# Reading changes in a minibinder against a bacterial RPN8/RPN11 protein

The target is a bacterial proteasome lid subunit RPN8/RPN11 protein containing the Jab1/MPN metalloenzyme (JAMM) motif.

Target sequence: MVKVSAEIIEQIKKHGEETYPEECCGVLIGKFSQDEKEIFEFLRIENSSESEKNRRFLITPENYLMAERYSREKNLDIVGFYHSHPDHPAKPSDYDREHALPFFSYFIVSVENGIAKEINSWVLKEDRSGFEFEEIEIKNKI

Starting binder sequence: MSLEEELMELLERVLREARVDEEEAERLKDLVRRAVASGPEYVSSREIEAKDGGKRRDFIIFIDKGRILPIRVYSKKGRVRVVAFLEEQ

Predicted starting complex, target first:
Amino acid sequence: MVKVSAEIIEQIKKHGEETYPEECCGVLIGKFSQDEKEIFEFLRIENSSESEKNRRFLITPENYLMAERYSREKNLDIVGFYHSHPDHPAKPSDYDREHALPFFSYFIVSVENGIAKEINSWVLKEDRSGFEFEEIEIKNKI
Amino acid sequence: MSLEEELMELLERVLREARVDEEEAERLKDLVRRAVASGPEYVSSREIEAKDGGKRRDFIIFIDKGRILPIRVYSKKGRVRVVAFLEEQ
């Protein structure tokens, strides 16, 4: 299970709408706690100017290192990643499975005709046969 | 101490604490040594206590040419699971 504020969810959805019909991606930052994750922040990955753009949502080593340094300065961890699926469901493709890192949450946002519809979280199975659905718990602090 | 040496010392300690079978531990250590022969670019690790009371140690190792080697060592009640991936070509 992963906990996240409604505000962060809406901002991630907005990112997907802004890049439509292209995929957006970014990094989820927070803490691990007893097999659970809590997201406090996210980082947009705006410009992959290298050939890795053809790999869609792949996070480059450079982007990973930048996000890790950022999170370390705040005593936080990278807990996952997000990307959008323009005109496709909020669930992993075979491409997603082939290129996913284990351990992390993958938020996928469906964006249909420029409007974000659904956001789901997925975690790669340890045998790499596919993803497991991960429940998102939306936090309401006030 | 080099980043490779720090990685191998940490990995050996984790495998020993998890009581990984010696043959499996040696195979994993050999795999990691070969993967990082040119020196790893970066190493991240963390320990997570699982819901079932198990412990997990995750490594994310940036090798070279954008390759990433993720490793998870999980132990509970004498069961050990090691997951290691090299990126394809």

Every structure here is a computed model, and every effect on binding comes from a computational interface score, not from an experiment.

## p.Ala50Phe/p.Arg81Asp/p.Phe85Pro

The starting binder is the first template, and all changes are made in the binder. Ala50, on strand 1, only just reaches target Asp35. On strand 4, Arg81 forms a salt bridge with target Glu126, and Phe85 packs against target Pro102 and Arg128. Is the triple variant predicted to be the better binder here?

Prediction: No, predicted worse. The template stands. The model gives no reliable placement for the new side chains. Asp81 would face Glu126 with like charge, a plausible part of the problem, but the three effects cannot be separated.

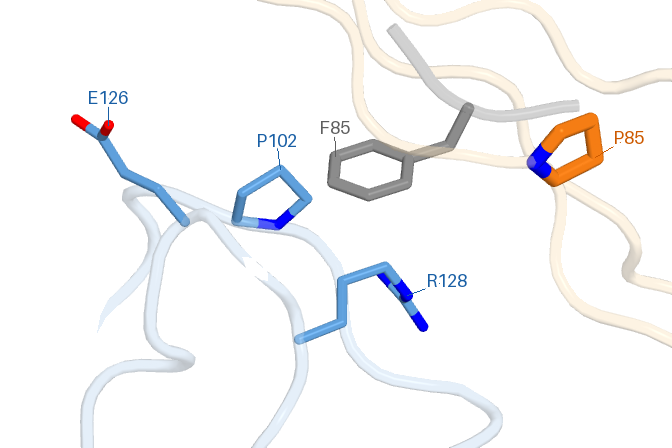
Close-up of p.Phe85Pro with target Pro102, Glu126 and Arg128; the old side chain is gray, the new one orange and the target's residues blue. Only one of the repeated predictions is pictured each time, with dashes for its possible hydrogen bonds; the discussion ignores those that don't recur across predictions.

## p.Glu88Asn

Glu88 sits near the end of strand 4, where it makes only a marginal contact with target His99. What's p.Glu88Asn likely to do to binding?

Prediction: Likely enhance it. This variant becomes the template. Asn88 touches His99 as lightly as Glu88 did. The new contacts lie elsewhere: binder Tyr42 now packs on target Tyr64, and the backbones of Ser45 and Glu49 hydrogen-bond to target Arg72 and Gln34. The change removes a negative charge, but the contacts do not show why that helps.

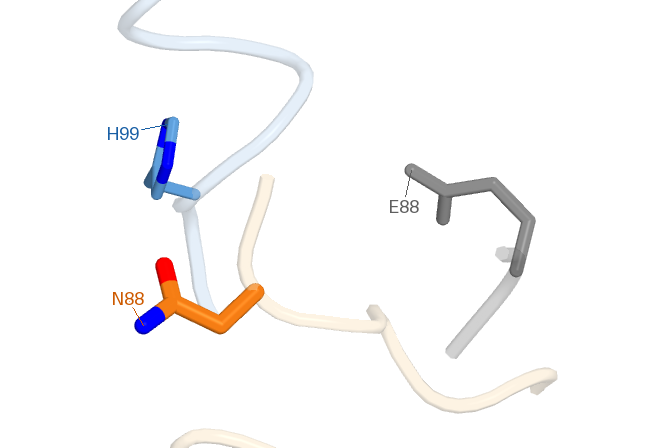
Close-up of p.Glu88Asn beside target His99, with the old binder laid onto the new pose.

## p.Asp58Arg/p.Arg81Lys/p.Leu86Arg

Asp58, on strand 2, packs against target Phe103. Arg81 holds its salt bridge with target Glu126, and Leu86 lies at the fringe of target Glu98, His99, Ala100 and Arg128. Assume all three changes were introduced. Is binding to the target predicted to drop?

Prediction: Yes, predicted to drop, and by a wide margin. The template stays. The variant has no dependable pose, so its contacts cannot be read. Lys81 keeps the positive charge, while Arg86 puts a charge where an apolar side chain was; which change does the harm remains open.

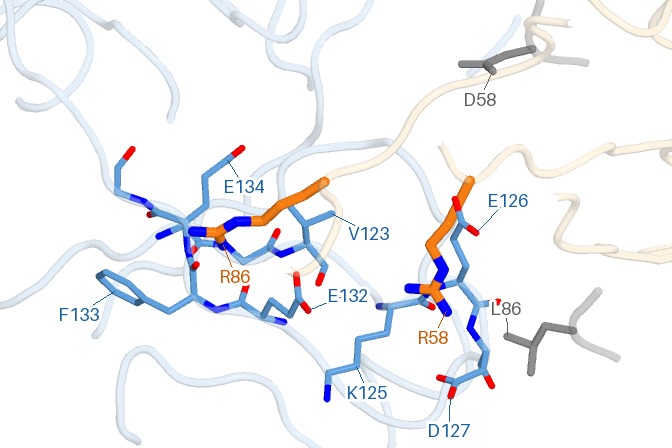
Close-up of p.Leu86Arg and p.Asp58Arg, the variant laid onto the earlier design's pose, near target residues including Trp122, Glu126 and Phe133.

## p.Tyr42Leu

Tyr42, on strand 1, packs against target Tyr64, Leu65 and Glu68, and also hydrogen-bonds to Glu68. Is it correct to say that the p.Tyr42Leu variant outperforms the template in binding the target?

Prediction: Incorrect; it is expected to underperform badly. The template is kept. No trustworthy pose emerges for Leu42. Leucine is apolar but has neither the aromatic ring nor the hydroxyl of tyrosine, so it cannot replace the hydrogen bond to Glu68, which probably contributes to the loss.

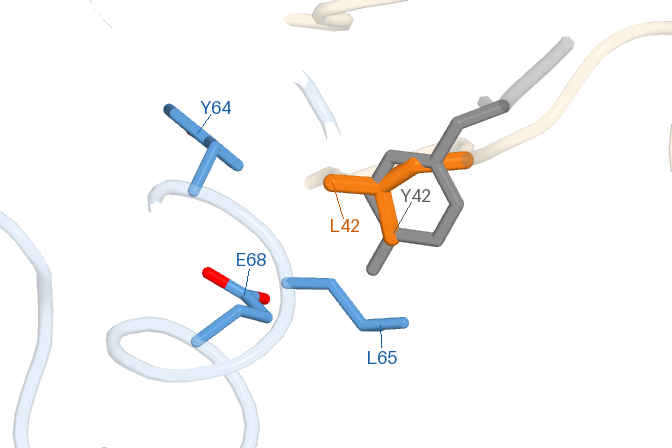
Close-up of p.Tyr42Leu with target Tyr64, Leu65 and Glu68.

## p.Ala50Leu

Ala50 returns, this time alone. It sits at the edge of strand 1, lightly touching target Gln34 and Asp35. I'd be much obliged if you could tell me whether p.Ala50Leu improves the affinity of this binder for the target.

Prediction: No, modelled affinity drops. The template remains. Leu50 still grazes Gln34, but two neighbouring contacts vanish: the backbone hydrogen bond between binder Glu49 and target Gln34, and the salt bridge between binder Arg56 and target Asp35. The larger side chain may disturb this polar edge.

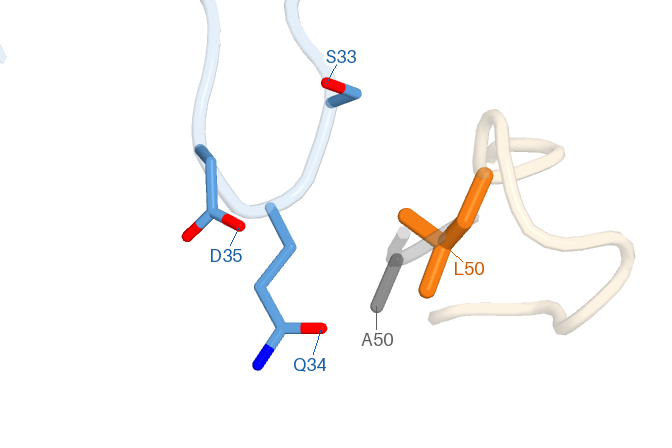
Close-up of p.Ala50Leu with target Ser33, Gln34 and Asp35.

## p.Ser44Asn/p.Asp58Gln/p.Ile68Val

Ser44, on strand 1, packs on target Tyr64 and hydrogen-bonds to target Glu68. Asp58 packs on target Phe103, and Ile68, on strand 3, on target Leu101. Is this variant predicted to be the better binder here?

Prediction: No, predicted far worse. The template is unchanged. The model does not settle on a believable pose. Valine is slightly smaller than isoleucine, and glutamine lacks aspartate's charge, but neither fact accounts for so large a fall, and the changes cannot be told apart.

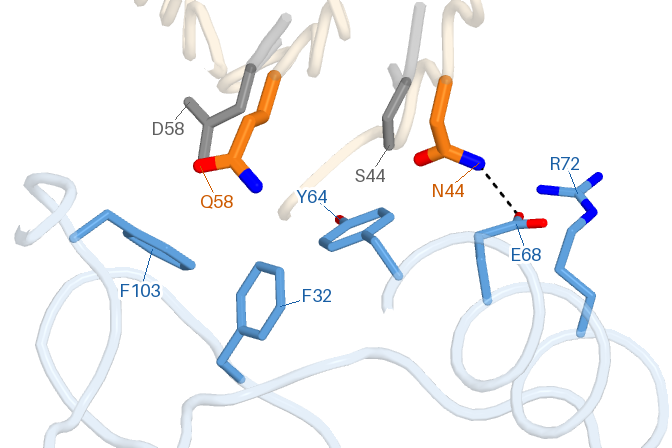
Close-up of p.Ser44Asn and p.Asp58Gln with target Phe32, Tyr64, Glu68, Arg72 and Phe103.

## p.Tyr42Trp

Tyr42 comes up again, with its packing on target Tyr64, Leu65 and Glu68 and its hydrogen bond to Glu68 intact. Tryptophan is also aromatic. What's p.Tyr42Trp likely to do to binding?

Prediction: Likely diminish it, strongly. The template holds. Once more the pose is too uncertain to read. Tryptophan keeps an aromatic surface but is bulkier and has no hydroxyl. Since leucine fares badly here too, the missing hydroxyl is a reasonable shared suspect.

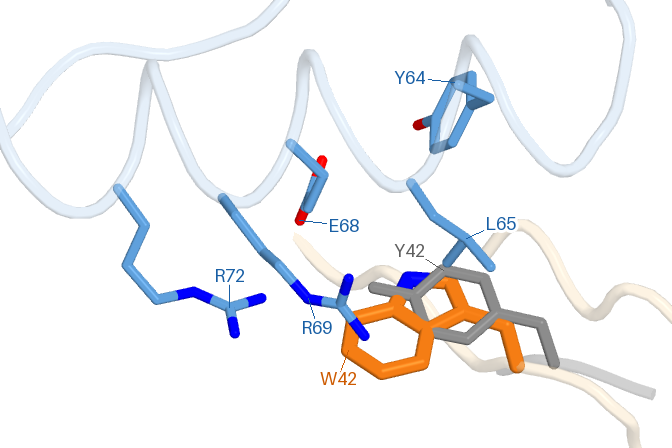
Close-up of p.Tyr42Trp with target Tyr64, Leu65, Glu68, Arg69 and Arg72.

## p.Glu87Ile

Glu87, on strand 4, has no lasting contact with the target. Assume p.Glu87Ile were introduced. Is binding to the target predicted to drop?

Prediction: No, it's predicted to rise, and by a large step. This variant is the new template. Ile87 packs on target His99 and Leu101, where Glu87 did nothing. Binder Arg46 also gains packing on target Phe32, and Gln89 on Leu58 and His99. An apolar side chain probably suits the surface beside Leu101 better than a charged one.

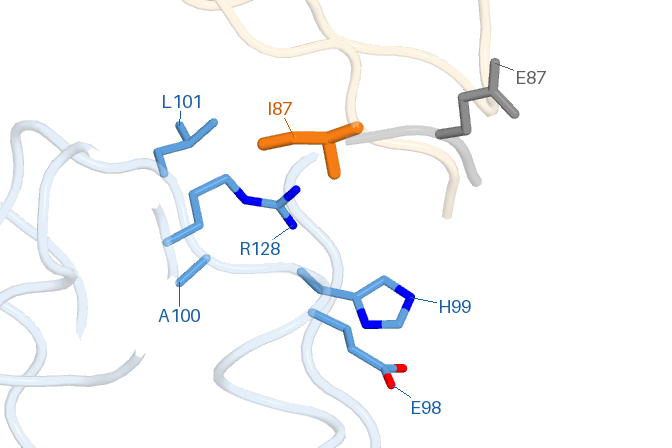
Close-up of p.Glu87Ile with target Glu98, His99, Ala100, Leu101 and Arg128.

## p.Glu41Phe

Glu41, at the start of strand 1, packs against target Pro61. Is it correct to say that the p.Glu41Phe variant outperforms the template in binding the target?

Prediction: Incorrect; it is predicted to underperform. The template carries on. Phe41 makes no steady contact with the target, so the packing on Pro61 disappears. Being aromatic and apolar evidently does not guarantee a contact here; the larger ring may simply fit poorly.

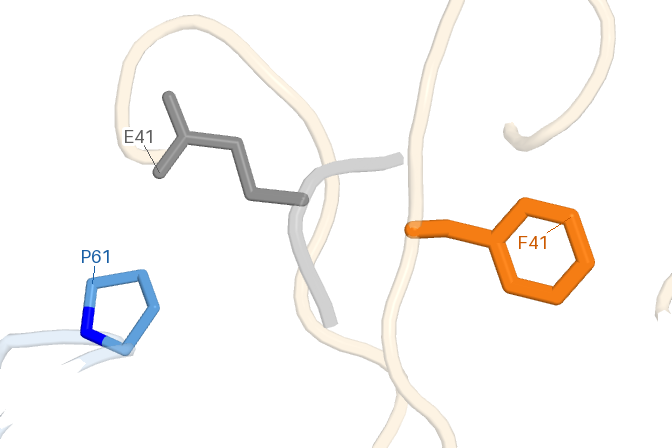
Close-up of p.Glu41Phe with target Pro61.

## p.Ser45Gln/p.Arg72Trp/p.Arg81His

The backbone of Ser45, on strand 1, hydrogen-bonds to target Arg72. Binder Arg72, on strand 3, packs on target Phe103 and shares target Glu126 with binder Arg81, each forming a salt bridge. I'd be much obliged if you could tell me whether this triple change improves the affinity of the binder.

Prediction: No, computed affinity drops steeply. The template stays put. No firm pose is available. Tryptophan is neutral and histidine is mostly so at neutral pH, so weakened attraction to Glu126 is a likely factor, though the contribution of each change is unknown.

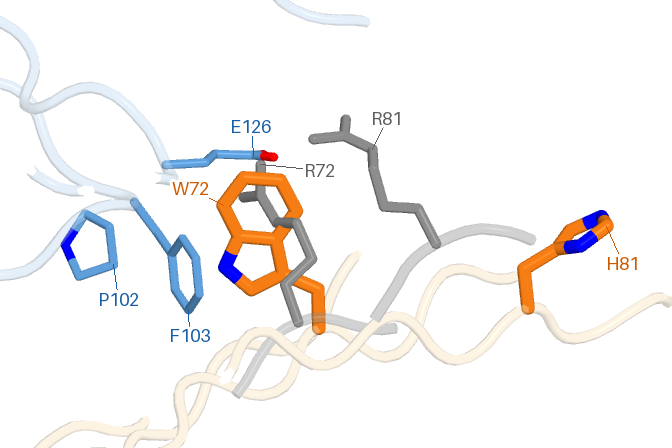
Close-up of p.Arg72Trp and p.Arg81His, the variant laid onto the earlier design's pose, with target Pro102, Phe103 and Glu126.

## p.Phe62Tyr

Phe62, on strand 2, packs against target Thr60, Pro61 and Tyr64. The change adds only a hydroxyl group. Is the p.Phe62Tyr variant predicted to be the better binder here?

Prediction: No, predicted much worse. The template is retained. The model offers no secure pose, so the new contacts are unknown. One inference is that the added polar group is unwelcome where the phenylalanine ring packs.

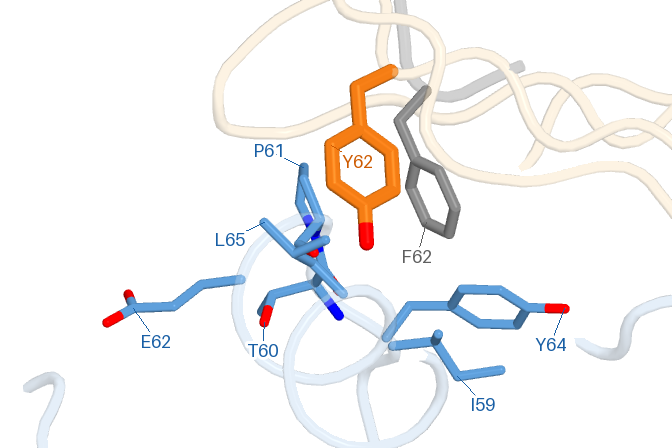
Close-up of p.Phe62Tyr, the variant laid onto the earlier design's pose, with target residues Ile59 to Glu62, Tyr64 and Leu65.

## p.Ile60Tyr

Ile60, also on strand 2, packs on target Phe103 and Phe104. What's p.Ile60Tyr likely to do to binding?

Prediction: Likely diminish it, by a large margin. The template survives. Tyr60 keeps both phenylalanine contacts and even adds target Tyr64. Meanwhile, the Ser45 backbone loses its hydrogen bond to target Arg72, and binder Pro70 no longer packs on Phe103. The bulkier side chain may crowd its neighbours; more contact at one position is not always a gain.

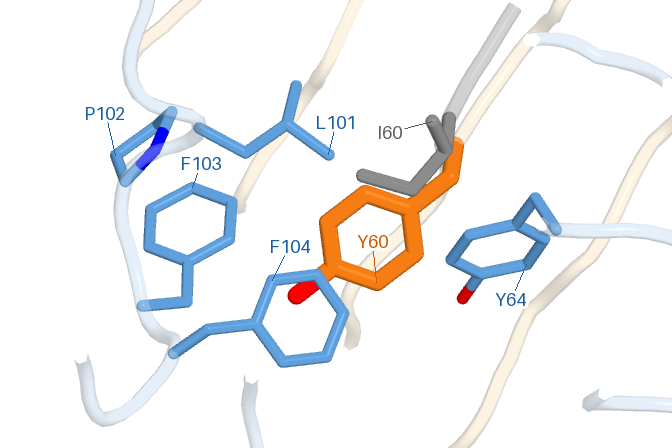
Close-up of p.Ile60Tyr with target Tyr64, Leu101, Pro102, Phe103 and Phe104.

## p.Phe62Lys

Position 62 again: Phe62 packs on target Thr60, Pro61 and Tyr64, and the change swaps its ring for a flexible, positively charged chain. Assume p.Phe62Lys were introduced. Is binding to the target predicted to drop?

Prediction: Yes, predicted to drop sharply. The template is untouched. Lys62 has no steady contact with the target, and the binder as a whole adopts a different pose. A charged side chain is a poor substitute for apolar, aromatic packing, which likely explains part of the loss.

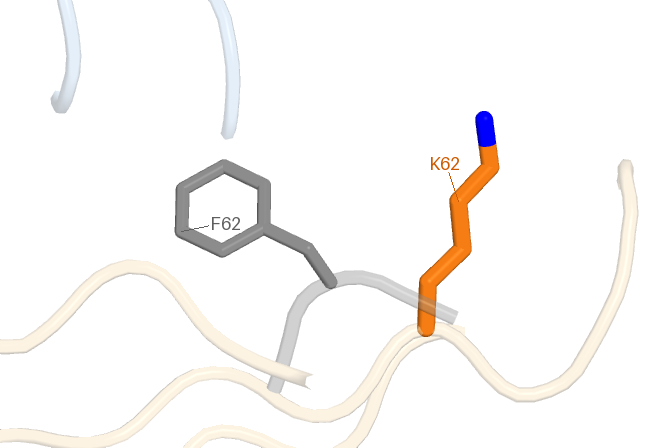
Close-up of p.Phe62Lys, with the old binder laid onto the new pose and no target residue close enough to be drawn.

## p.Ser45Tyr/p.Pro70Ala/p.Lys76Arg

Ser45 uses its backbone to hydrogen-bond to target Arg72. Pro70, on strand 3, packs on target Pro102 and Phe103, while Lys76, on the same strand, has no steady contact with the target. Is it correct to say that this triple variant outperforms the template in binding the target?

Prediction: Correct; it is expected to outperform it. All three changes enter the template. Tyr45 keeps the backbone hydrogen bond, Ala70 keeps only Pro102, and Arg76 still touches nothing steadily. Elsewhere, binder Arg46 hydrogen-bonds to the backbone of target Phe103, on which Val83 and Phe85 now pack. Ile60 loses that residue, and Gln89 loses its packing on His99. The gain belongs to the set, not to any one change.

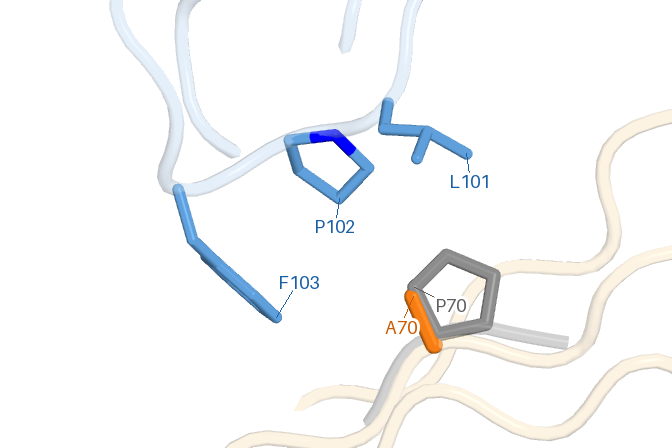
Close-up of p.Pro70Ala with target Leu101, Pro102 and Phe103.

## p.Ser44Asn/p.Glu49Gln/p.Ile60Val

Ser44 packs on target Tyr64 and hydrogen-bonds to target Glu68. Glu49 skims target Gln34 and Asp35, and Ile60 packs on target Phe104. I'd be much obliged if you could tell me whether these changes together improve the affinity of this binder for the target.

Prediction: No, predicted affinity falls heavily. The template remains as it was. Asn44 keeps the Glu68 hydrogen bond but not the Tyr64 packing, and Val60 still meets Phe104. Binder Lys51 gains a salt bridge with target Glu36, yet Glu41 loses Pro61, the Tyr45 backbone loses Arg72, and Arg46 loses its hydrogen bond to Phe103. Which change sets this off is unclear.

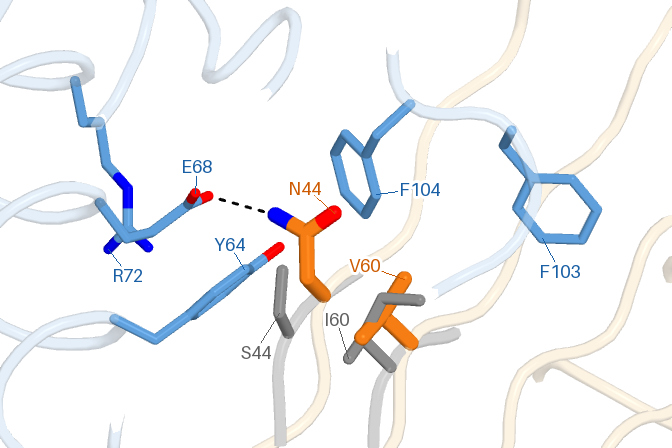
Close-up of p.Ser44Asn and p.Ile60Val with target Tyr64, Glu68, Arg72, Phe103 and Phe104.

## p.Glu41Phe, on the updated template

Glu41 still packs on target Pro61, but the binder around it has changed since this change was first tried. Is the p.Glu41Phe variant predicted to be the better binder now?

Prediction: No, predicted far worse. The template stands. Phe41 again fails to hold Pro61. Binder Phe62 also loses target Ile59 and Thr60, and Gln89 loses its hydrogen bond to the His99 backbone. New packing by Ile60 on Phe103 and Ile87 on Leu101 does not compensate. Poor fit of the large ring remains the likeliest reading.

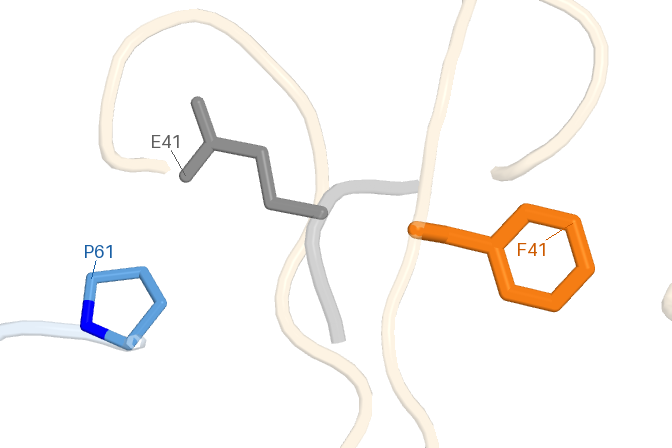
Close-up of p.Glu41Phe on the updated template, with target Pro61.

## p.Ala70Phe

Ala70, introduced earlier in place of proline, packs on target Pro102. What's p.Ala70Phe likely to do to binding?

Prediction: Likely enhance it. Phe70 joins the template. It packs on both target Leu101 and Pro102, and binder Arg46 and Ile48 gain packing on Phe103 and Gln34. Three hydrogen bonds go: those from the backbones of Tyr45 and Lys51, and the one from Arg46 to the Phe103 backbone. The larger apolar surface of phenylalanine plausibly outweighs them.

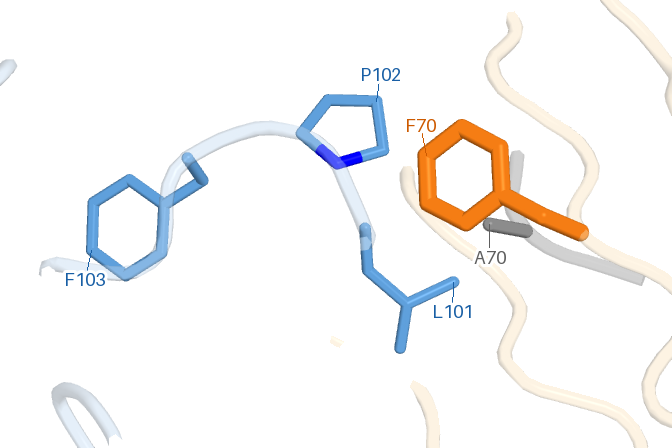
Close-up of p.Ala70Phe with target Leu101, Pro102 and Phe103.

## p.Glu41Leu

Glu41 packs on target Pro61, as before. Leucine is apolar like phenylalanine, but smaller. Assume p.Glu41Leu were introduced. Is binding to the target predicted to drop?

Prediction: No, predicted to stay level. The template is therefore kept. Leu41 still packs on Pro61, unlike phenylalanine, although the salt bridge between binder Lys65 and target Glu62 is lost. Contact with Pro61 seems to matter more than the charge at position 41.

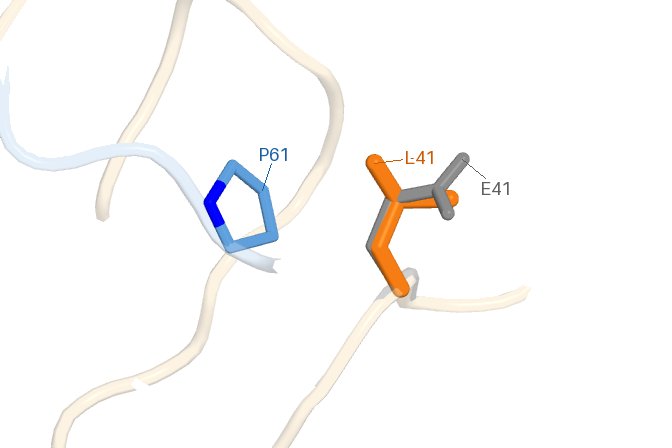
Close-up of p.Glu41Leu with target Pro61.

## The final design

The overall best is the template carrying p.Ser45Tyr/p.Pro70Phe/p.Lys76Arg/p.Glu87Ile/p.Glu88Asn relative to the start. It is predicted to bind far better than the starting binder, with a confidently modelled interface.

Final binder sequence: MSLEEELMELLERVLREARVDEEEAERLKDLVRRAVASGPEYVSYREIEAKDGGKRRDFIIFIDKGRILFIRVYSRKGRVRVVAFLINQ

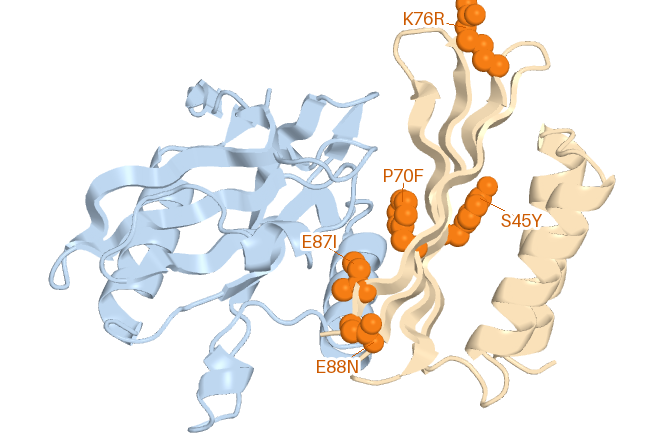
The whole final complex, with the target pale blue, the binder pale orange and the side chains that differ from the start shown as orange spheres.

## What this target wants from a binder

The predictions favor an apolar and aromatic core with polar partners around it. At position 62, phenylalanine packs on target Ile59, Thr60, Pro61 and Tyr64; both tyrosine and lysine are predicted to be much worse. At position 60, isoleucine is the safe choice: tyrosine is strongly disfavored, while valine is tested only alongside other changes. Position 42 favors tyrosine, which combines packing with a hydrogen bond to Glu68 that neither leucine nor tryptophan is shown to replace.

Along Leu101 and Pro102, apolar side chains do well. Isoleucine at 87 and phenylalanine at 70 each improve the prediction as single changes, the latter over alanine. Asparagine at 88 also helps, for reasons the contacts leave open.

Charge matters at the rim. Binder Arg72 and Arg81 face target Glu126, and Arg56 faces Asp35, so keeping them positive is sensible, though replacements at 72 and 81 appear only in combinations. Ser44, hydrogen-bonded to Glu68, carries the same caveat.

The predictions advise against a large side chain at position 50, where leucine alone does harm, and against phenylalanine at 41, where glutamate and leucine both hold Pro61 and are predicted to perform alike. Above all, they favor judging a change by the whole interface: a new contact in one place can accompany larger losses nearby.